User: Which surface does this minibinder cover on its target, a Nocardia protein containing a bifunctional DNA primase/polymerase N-terminal domain?

Target sequence: MFERCHTPHEAALVLRHRYGLPVQLLAGRPVVTTGSVLGALVMPPALGRDVLATLATPFPVPVVADPGERTWTFLVTPPSPAAPVDVRVRRGLAEHQVTVVPGGRHVLLPTTDSPRGRHWVGEPDPDVLRMPARSSVIEAVHRVTSLPAASR

Starting binder: SKYILSEEEKKEIFRELIKKMDGEDYDKDEIKVILYDVVKKEKGIDDVDELNDLTKQVFDWADENGLLDGLYEAFKKQ

Reply: It covers strands bearing the target's L25, L26, R29, H106 and L108, and loops bearing A27, P67, R70 and R118, a mix of nonpolar side chains and positive charges. The binder meets them with helix 2, the loop before it and part of helix 3. All structures and binding outcomes here are computed, not measured.

User: Take the starting binder as the reference, meaning the best design so far. Its Y36 packs against target L26, and V48 grazes target L25 and L26. Suppose Y36D and V48K are introduced. What happens to binding?

Reply: It probably weakens greatly, and the reference stays. No reliable bound structure emerges. Both mutations put charges beside leucines, which plausibly spoils a nonpolar contact.

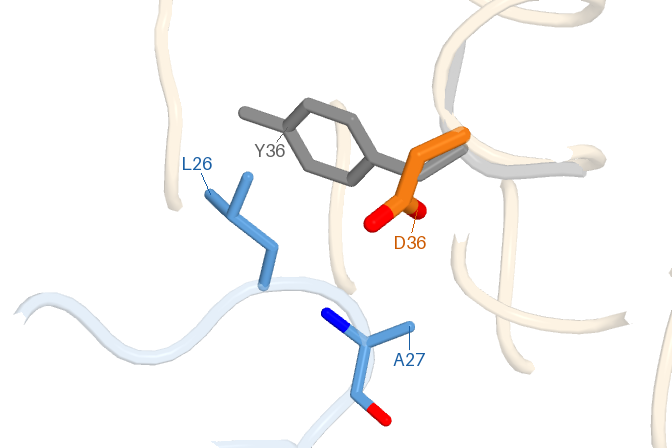
Y36D overlaid on the reference pose near target L26 and A27, with the old side chain gray, the new one orange and target residues blue. Each close-up shows one of several predicted models, with close polar atoms joined by dashes; the text follows the consensus of the predictions, so the two can differ.

User: Binder D29 forms a salt bridge with target R29, E30 with target R70 and R118, and both lie against target L108. Y36 meets target L26. After D29G, E30A and Y36F, how well does it bind?

Reply: Probably far less well, so none is kept. The model finds no convincing pose. Removing two acids that face arginines is a likely cause, and glycine may also loosen helix 2.

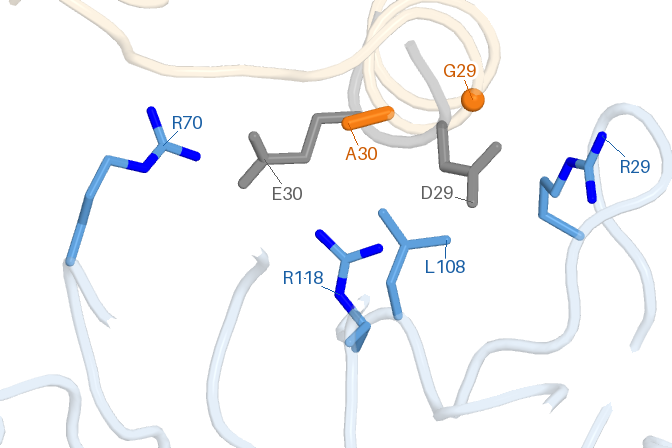
D29G and E30A overlaid on the reference pose near target R29, R70, L108 and R118.

User: Binder K32 sits close to the like-charged target R29, while Y36 rests on target L26. Do K32A and Y36F weaken the interaction?

Reply: No, it is predicted to tighten, and this variant becomes the reference. A32 packs against target R29, and F36 keeps the L26 contact. Relief of charge repulsion is a reasonable explanation, though dropping the tyrosine hydroxyl could contribute.

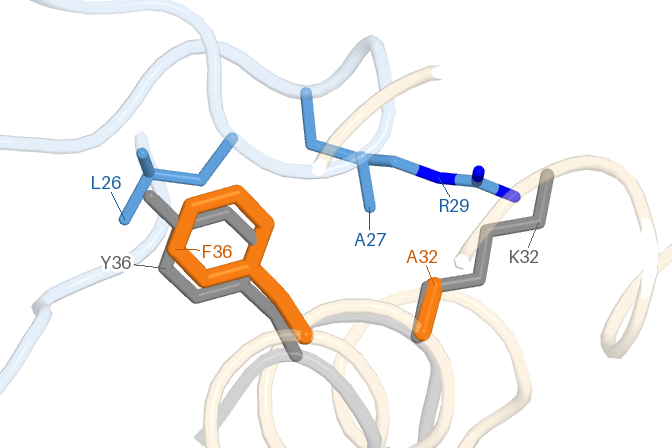
Y36F and K32A beside target L26, A27 and R29.

User: Binder D25 makes a backbone hydrogen bond to target R70, E30 pairs with that arginine and touches target L108, and F36 covers target L26. What do D25S, E30Y and F36V do to predicted binding?

Reply: Little. The reference is unchanged. S25 hydrogen-bonds to target R70, and V36 touches target L26 and A27. Y30 lies against target V107, L108 and R118 and hydrogen-bonds to the L108 backbone. These contacts may offset the lost salt bridge and a new closeness between binder D27 and the similarly charged target D66.

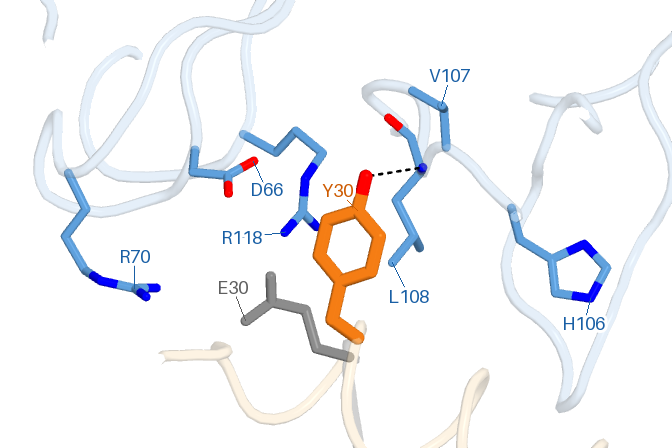
E30Y among target D66, R70, H106, V107, L108 and R118.

User: F59, in binder helix 3, only brushes target R29. Suppose it becomes glutamate. What does F59E do?

Reply: Binding likely improves, and F59E joins the reference. E59 forms a salt bridge with target R29. As the sole mutation, it earns the credit, presumably because an acid suits the arginine better than a ring that hardly reaches it.

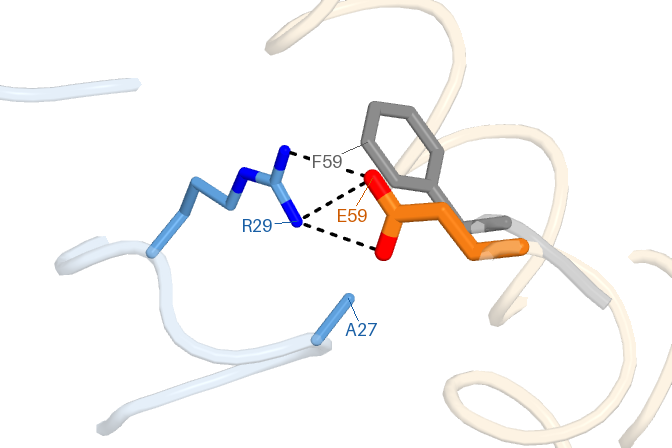
F59E beside target A27 and R29.

User: Binder D27 pairs with target R118, and F36 sits on target L26. How well does it bind after D27N and F36V?

Reply: Probably much less well, so the reference holds. V36 touches target L26 and A27, but N27 only skims target P67 and R118. Binder D25 loses its salt bridge to target R70, and binder E30 nears the acidic target D66. Since F36V appeared earlier in a roughly neutral variant, the lost charge at 27 is the stronger suspect.

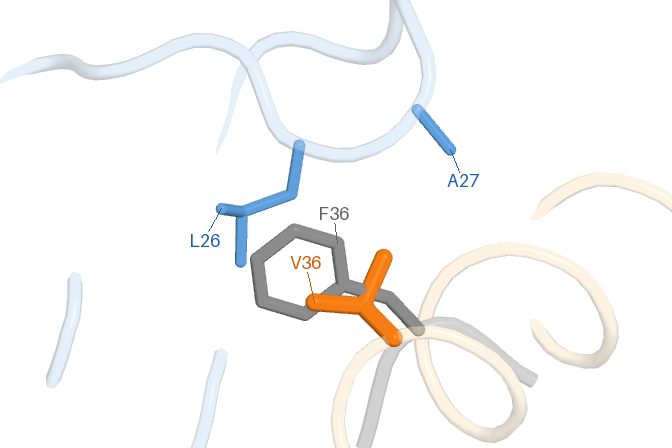
F36V beside target L26 and A27.

User: Binder L51 in helix 3, and D69 and L71 in a loop, make no lasting contact with the target. Do L51V, D69N and L71D weaken the interaction?

Reply: No, predicted binding strengthens, and all three are carried forward. The new residues also stay clear of the target, so contacts do not explain the gain.

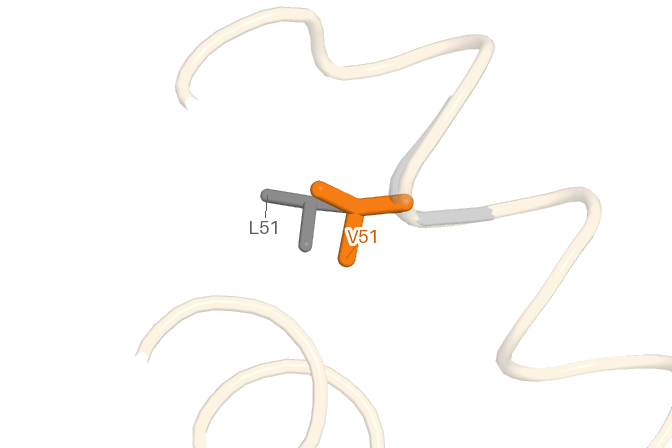
L51V, with no target residue near enough to show.

User: Binder E30 rests on target L108, A32 rests on target R29, and D37 hydrogen-bonds to target H106. Give a verdict on the predicted effect of E30N, A32L and D37E.

Reply: Decline. They are dropped. N30 still meets target L108, but L32 scarcely reaches target A27 and R29, and E37 touches target H106 without the hydrogen bond. Binder E59 also loses its salt bridge to target R29. The longer side chains at 32 and 37 may disturb these polar pairings.

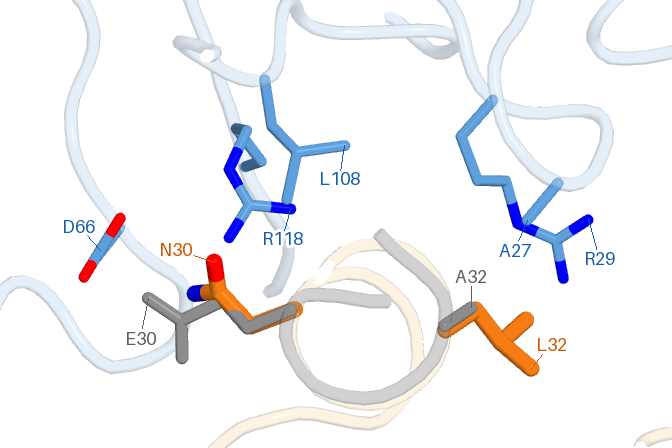
E30N and A32L near target A27, R29, D66, L108 and R118.

User: In the reference, D25 pairs with target R70 and D37 bonds to target H106. D29 bridges target R29 and R118 while packing on L108. Suppose D25W, D29G and D37N are introduced. What follows?

Reply: Binding probably falls sharply, and the reference stays. W25 lies against target R70, G29 hardly contacts target R29 or L108, and N37 just grazes target H106. Removing three acids from a positive surface likely accounts for it, though their shares cannot be separated.

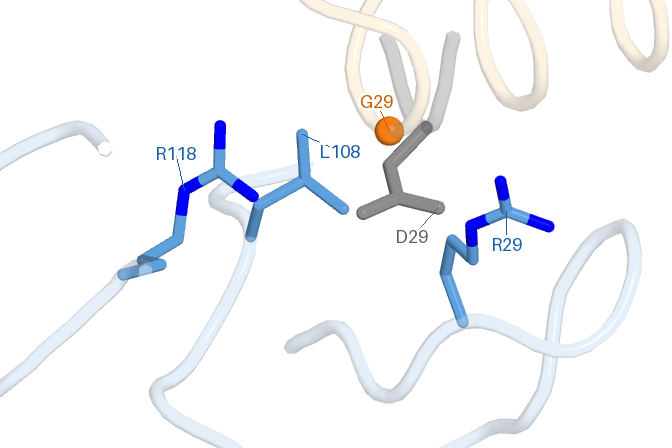
D29G near target R29, L108 and R118.

User: Binder N52, in helix 3, hydrogen-bonds to the backbone of target L25 and A27. After N52I, how well does it bind?

Reply: Probably far worse, with no dependable pose, so N52 stays. This mutation does the damage alone. An asparagine amide can both donate and accept hydrogen bonds, and isoleucine's side chain can do neither, which likely leaves the target backbone without a partner.

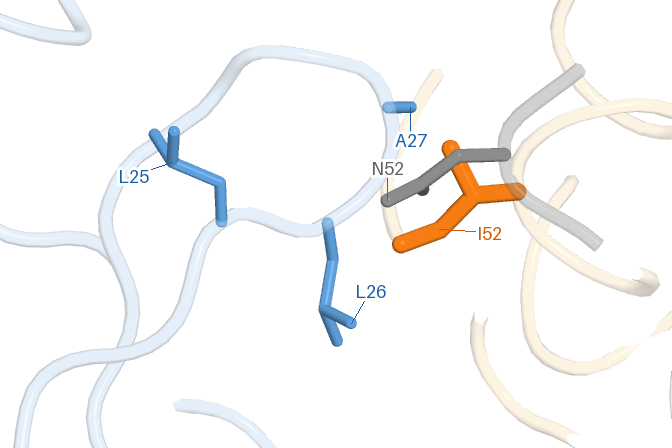
N52I beside target L25, L26 and A27.

User: Binder F36 contacts target L26, N52 holds the target backbone, and E59 pairs with target R29. Do F36I, N52F and E59W weaken the interaction?

Reply: Yes, severely in the prediction, and none is kept. No trustworthy complex forms in the model. Aromatic rings at 52 and 59 cannot reproduce the backbone bonds and salt bridge, which probably explains it.

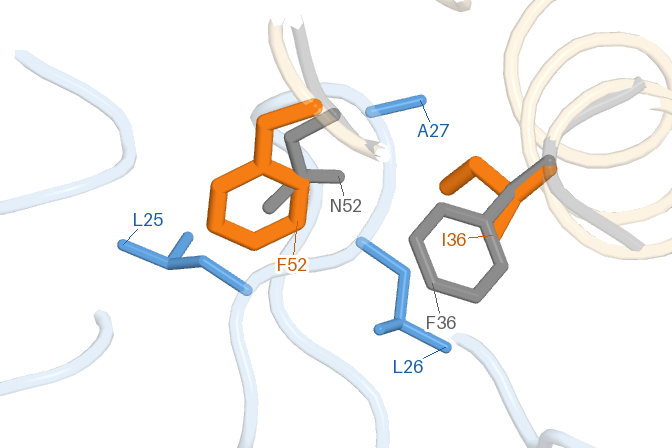
N52F and F36I overlaid on the reference pose near target L25, L26 and A27.

User: Binder D25 pairs with target R70, and D29 with target R29 and R118. What is the expected consequence of D25Q and D29I?

Reply: Decline, and a steep one, leaving the reference in place. Q25 barely reaches target R70. I29 still packs against target R29 and L108 but forms no salt bridges, suggesting that packing cannot replace charge here.

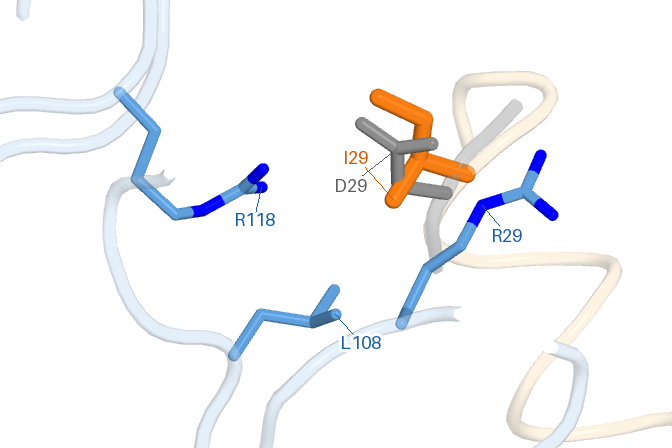
D29I near target R29, L108 and R118.

User: Suppose F36Q, N52A and E59D replace the binder residues that meet target L26, the L25 and A27 backbone, and R29, respectively. What happens?

Reply: Binding likely weakens drastically, so these are discarded. The model cannot place the binder with confidence. Alanine lacks the amide at 52, glutamine is a polar partner for leucine, and aspartate has less reach than glutamate. Any of these could contribute.

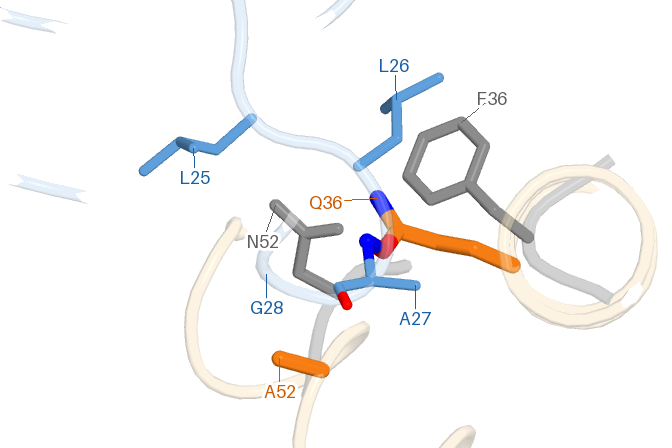
F36Q and N52A near target L25, L26, A27 and G28.

User: Binder D29 bridges target R29 and R118, E30 touches target L108, and F36 touches target L26. How does it bind after D29E, E30M and F36L?

Reply: Probably much more weakly, and the reference stands. M30 keeps the target L108 contact, and L36 meets target L26 and A27. E29 packs on target L108 and pairs with R118, but loses R29. Side-chain length may therefore matter at 29, although the other mutations cloud that inference.

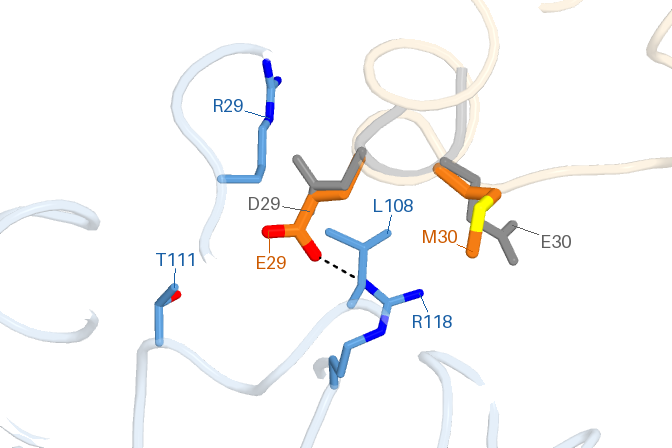
D29E and E30M near target R29, L108, T111 and R118.

User: Binder K20, in helix 1, has no stable target contact, F36 lies on target L26, and N52 bonds to the target backbone at L25 and A27. Do K20V, F36Y and N52H weaken the interaction?

Reply: Yes, a large loss is predicted, and none carries forward. V20 stays away from the target, and Y36 touches target L26 and A27. H52 packs on target A27 and bonds to the G28 backbone instead. Tyrosine at 36 was present at the start, so suspicion falls on losing asparagine's particular bonding geometry.

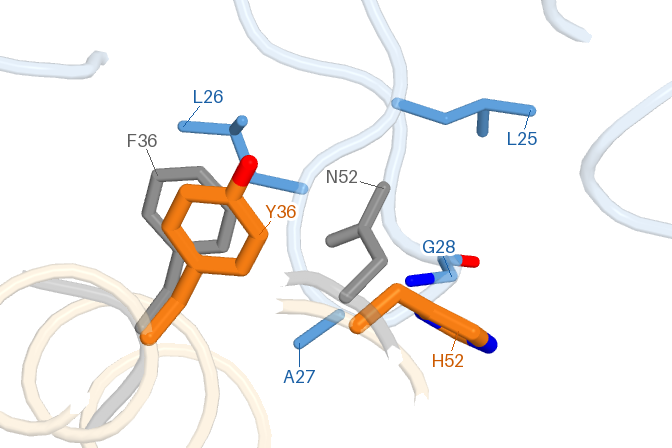
N52H and F36Y near target L25, L26, A27 and G28.

User: Binder D29 sits against target R29, L108 and R118, and F36 against target L26. What verdict describes the predicted effect of D29T and F36L?

Reply: Decline, by a wide margin, so the reference is retained. No credible pose results. Threonine cannot form salt bridges with the arginines, a plausible cause, though F36L may share the blame.

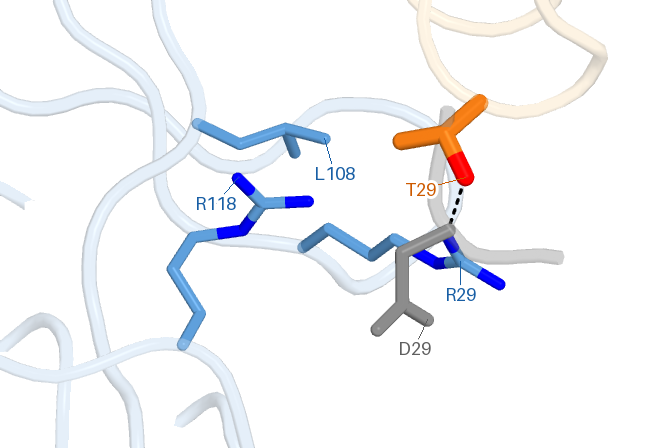
D29T near target R29, L108 and R118.

User: Which design is best overall, and what does this target want?

Reply: The best carries K32A, Y36F, L51V, F59E, D69N and L71D. It is predicted to bind far better than the start, with a confidently modelled interface.

Final binder: SKYILSEEEKKEIFRELIKKMDGEDYDKDEIAVILFDVVKKEKGIDDVDEVNDLTKQVEDWADENGLLNGDYEAFKKQ

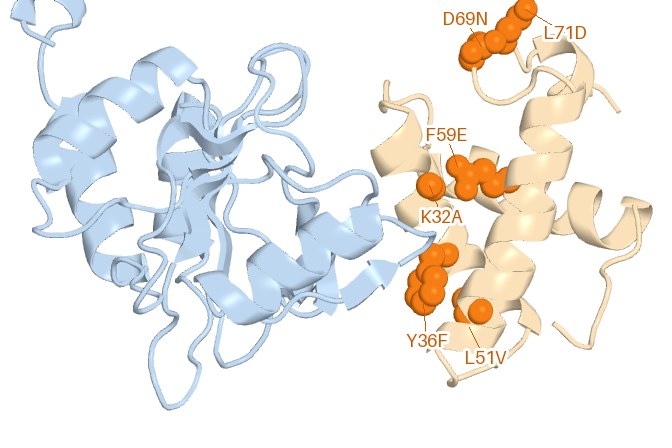
The final complex, with the target pale blue, the binder pale orange and side chains that differ from the start as orange spheres.

The predictions favor acids facing the target's arginines: binder D25 at R70, D27 at R118, D29 between R29 and R118, and E59 at R29. They also favor asparagine at binder position 52, bonded to the target backbone at L25 and A27. Every variant altering D29 or N52 fares far worse, though only N52 is changed alone.

Around these, the favored binder has a small, uncharged residue at 32, V33 against target H106 and L108, D37 bonded to target H106, and a nonpolar side chain, here phenylalanine, at 36 over target L26. Binder positions 25, 30 and 36 show some latitude, since one variant changes all three with little predicted effect. The predictions argue against positive charge near target R29, charges beside target L25 and L26, and trading the contacts of D29 or N52 for nonpolar packing.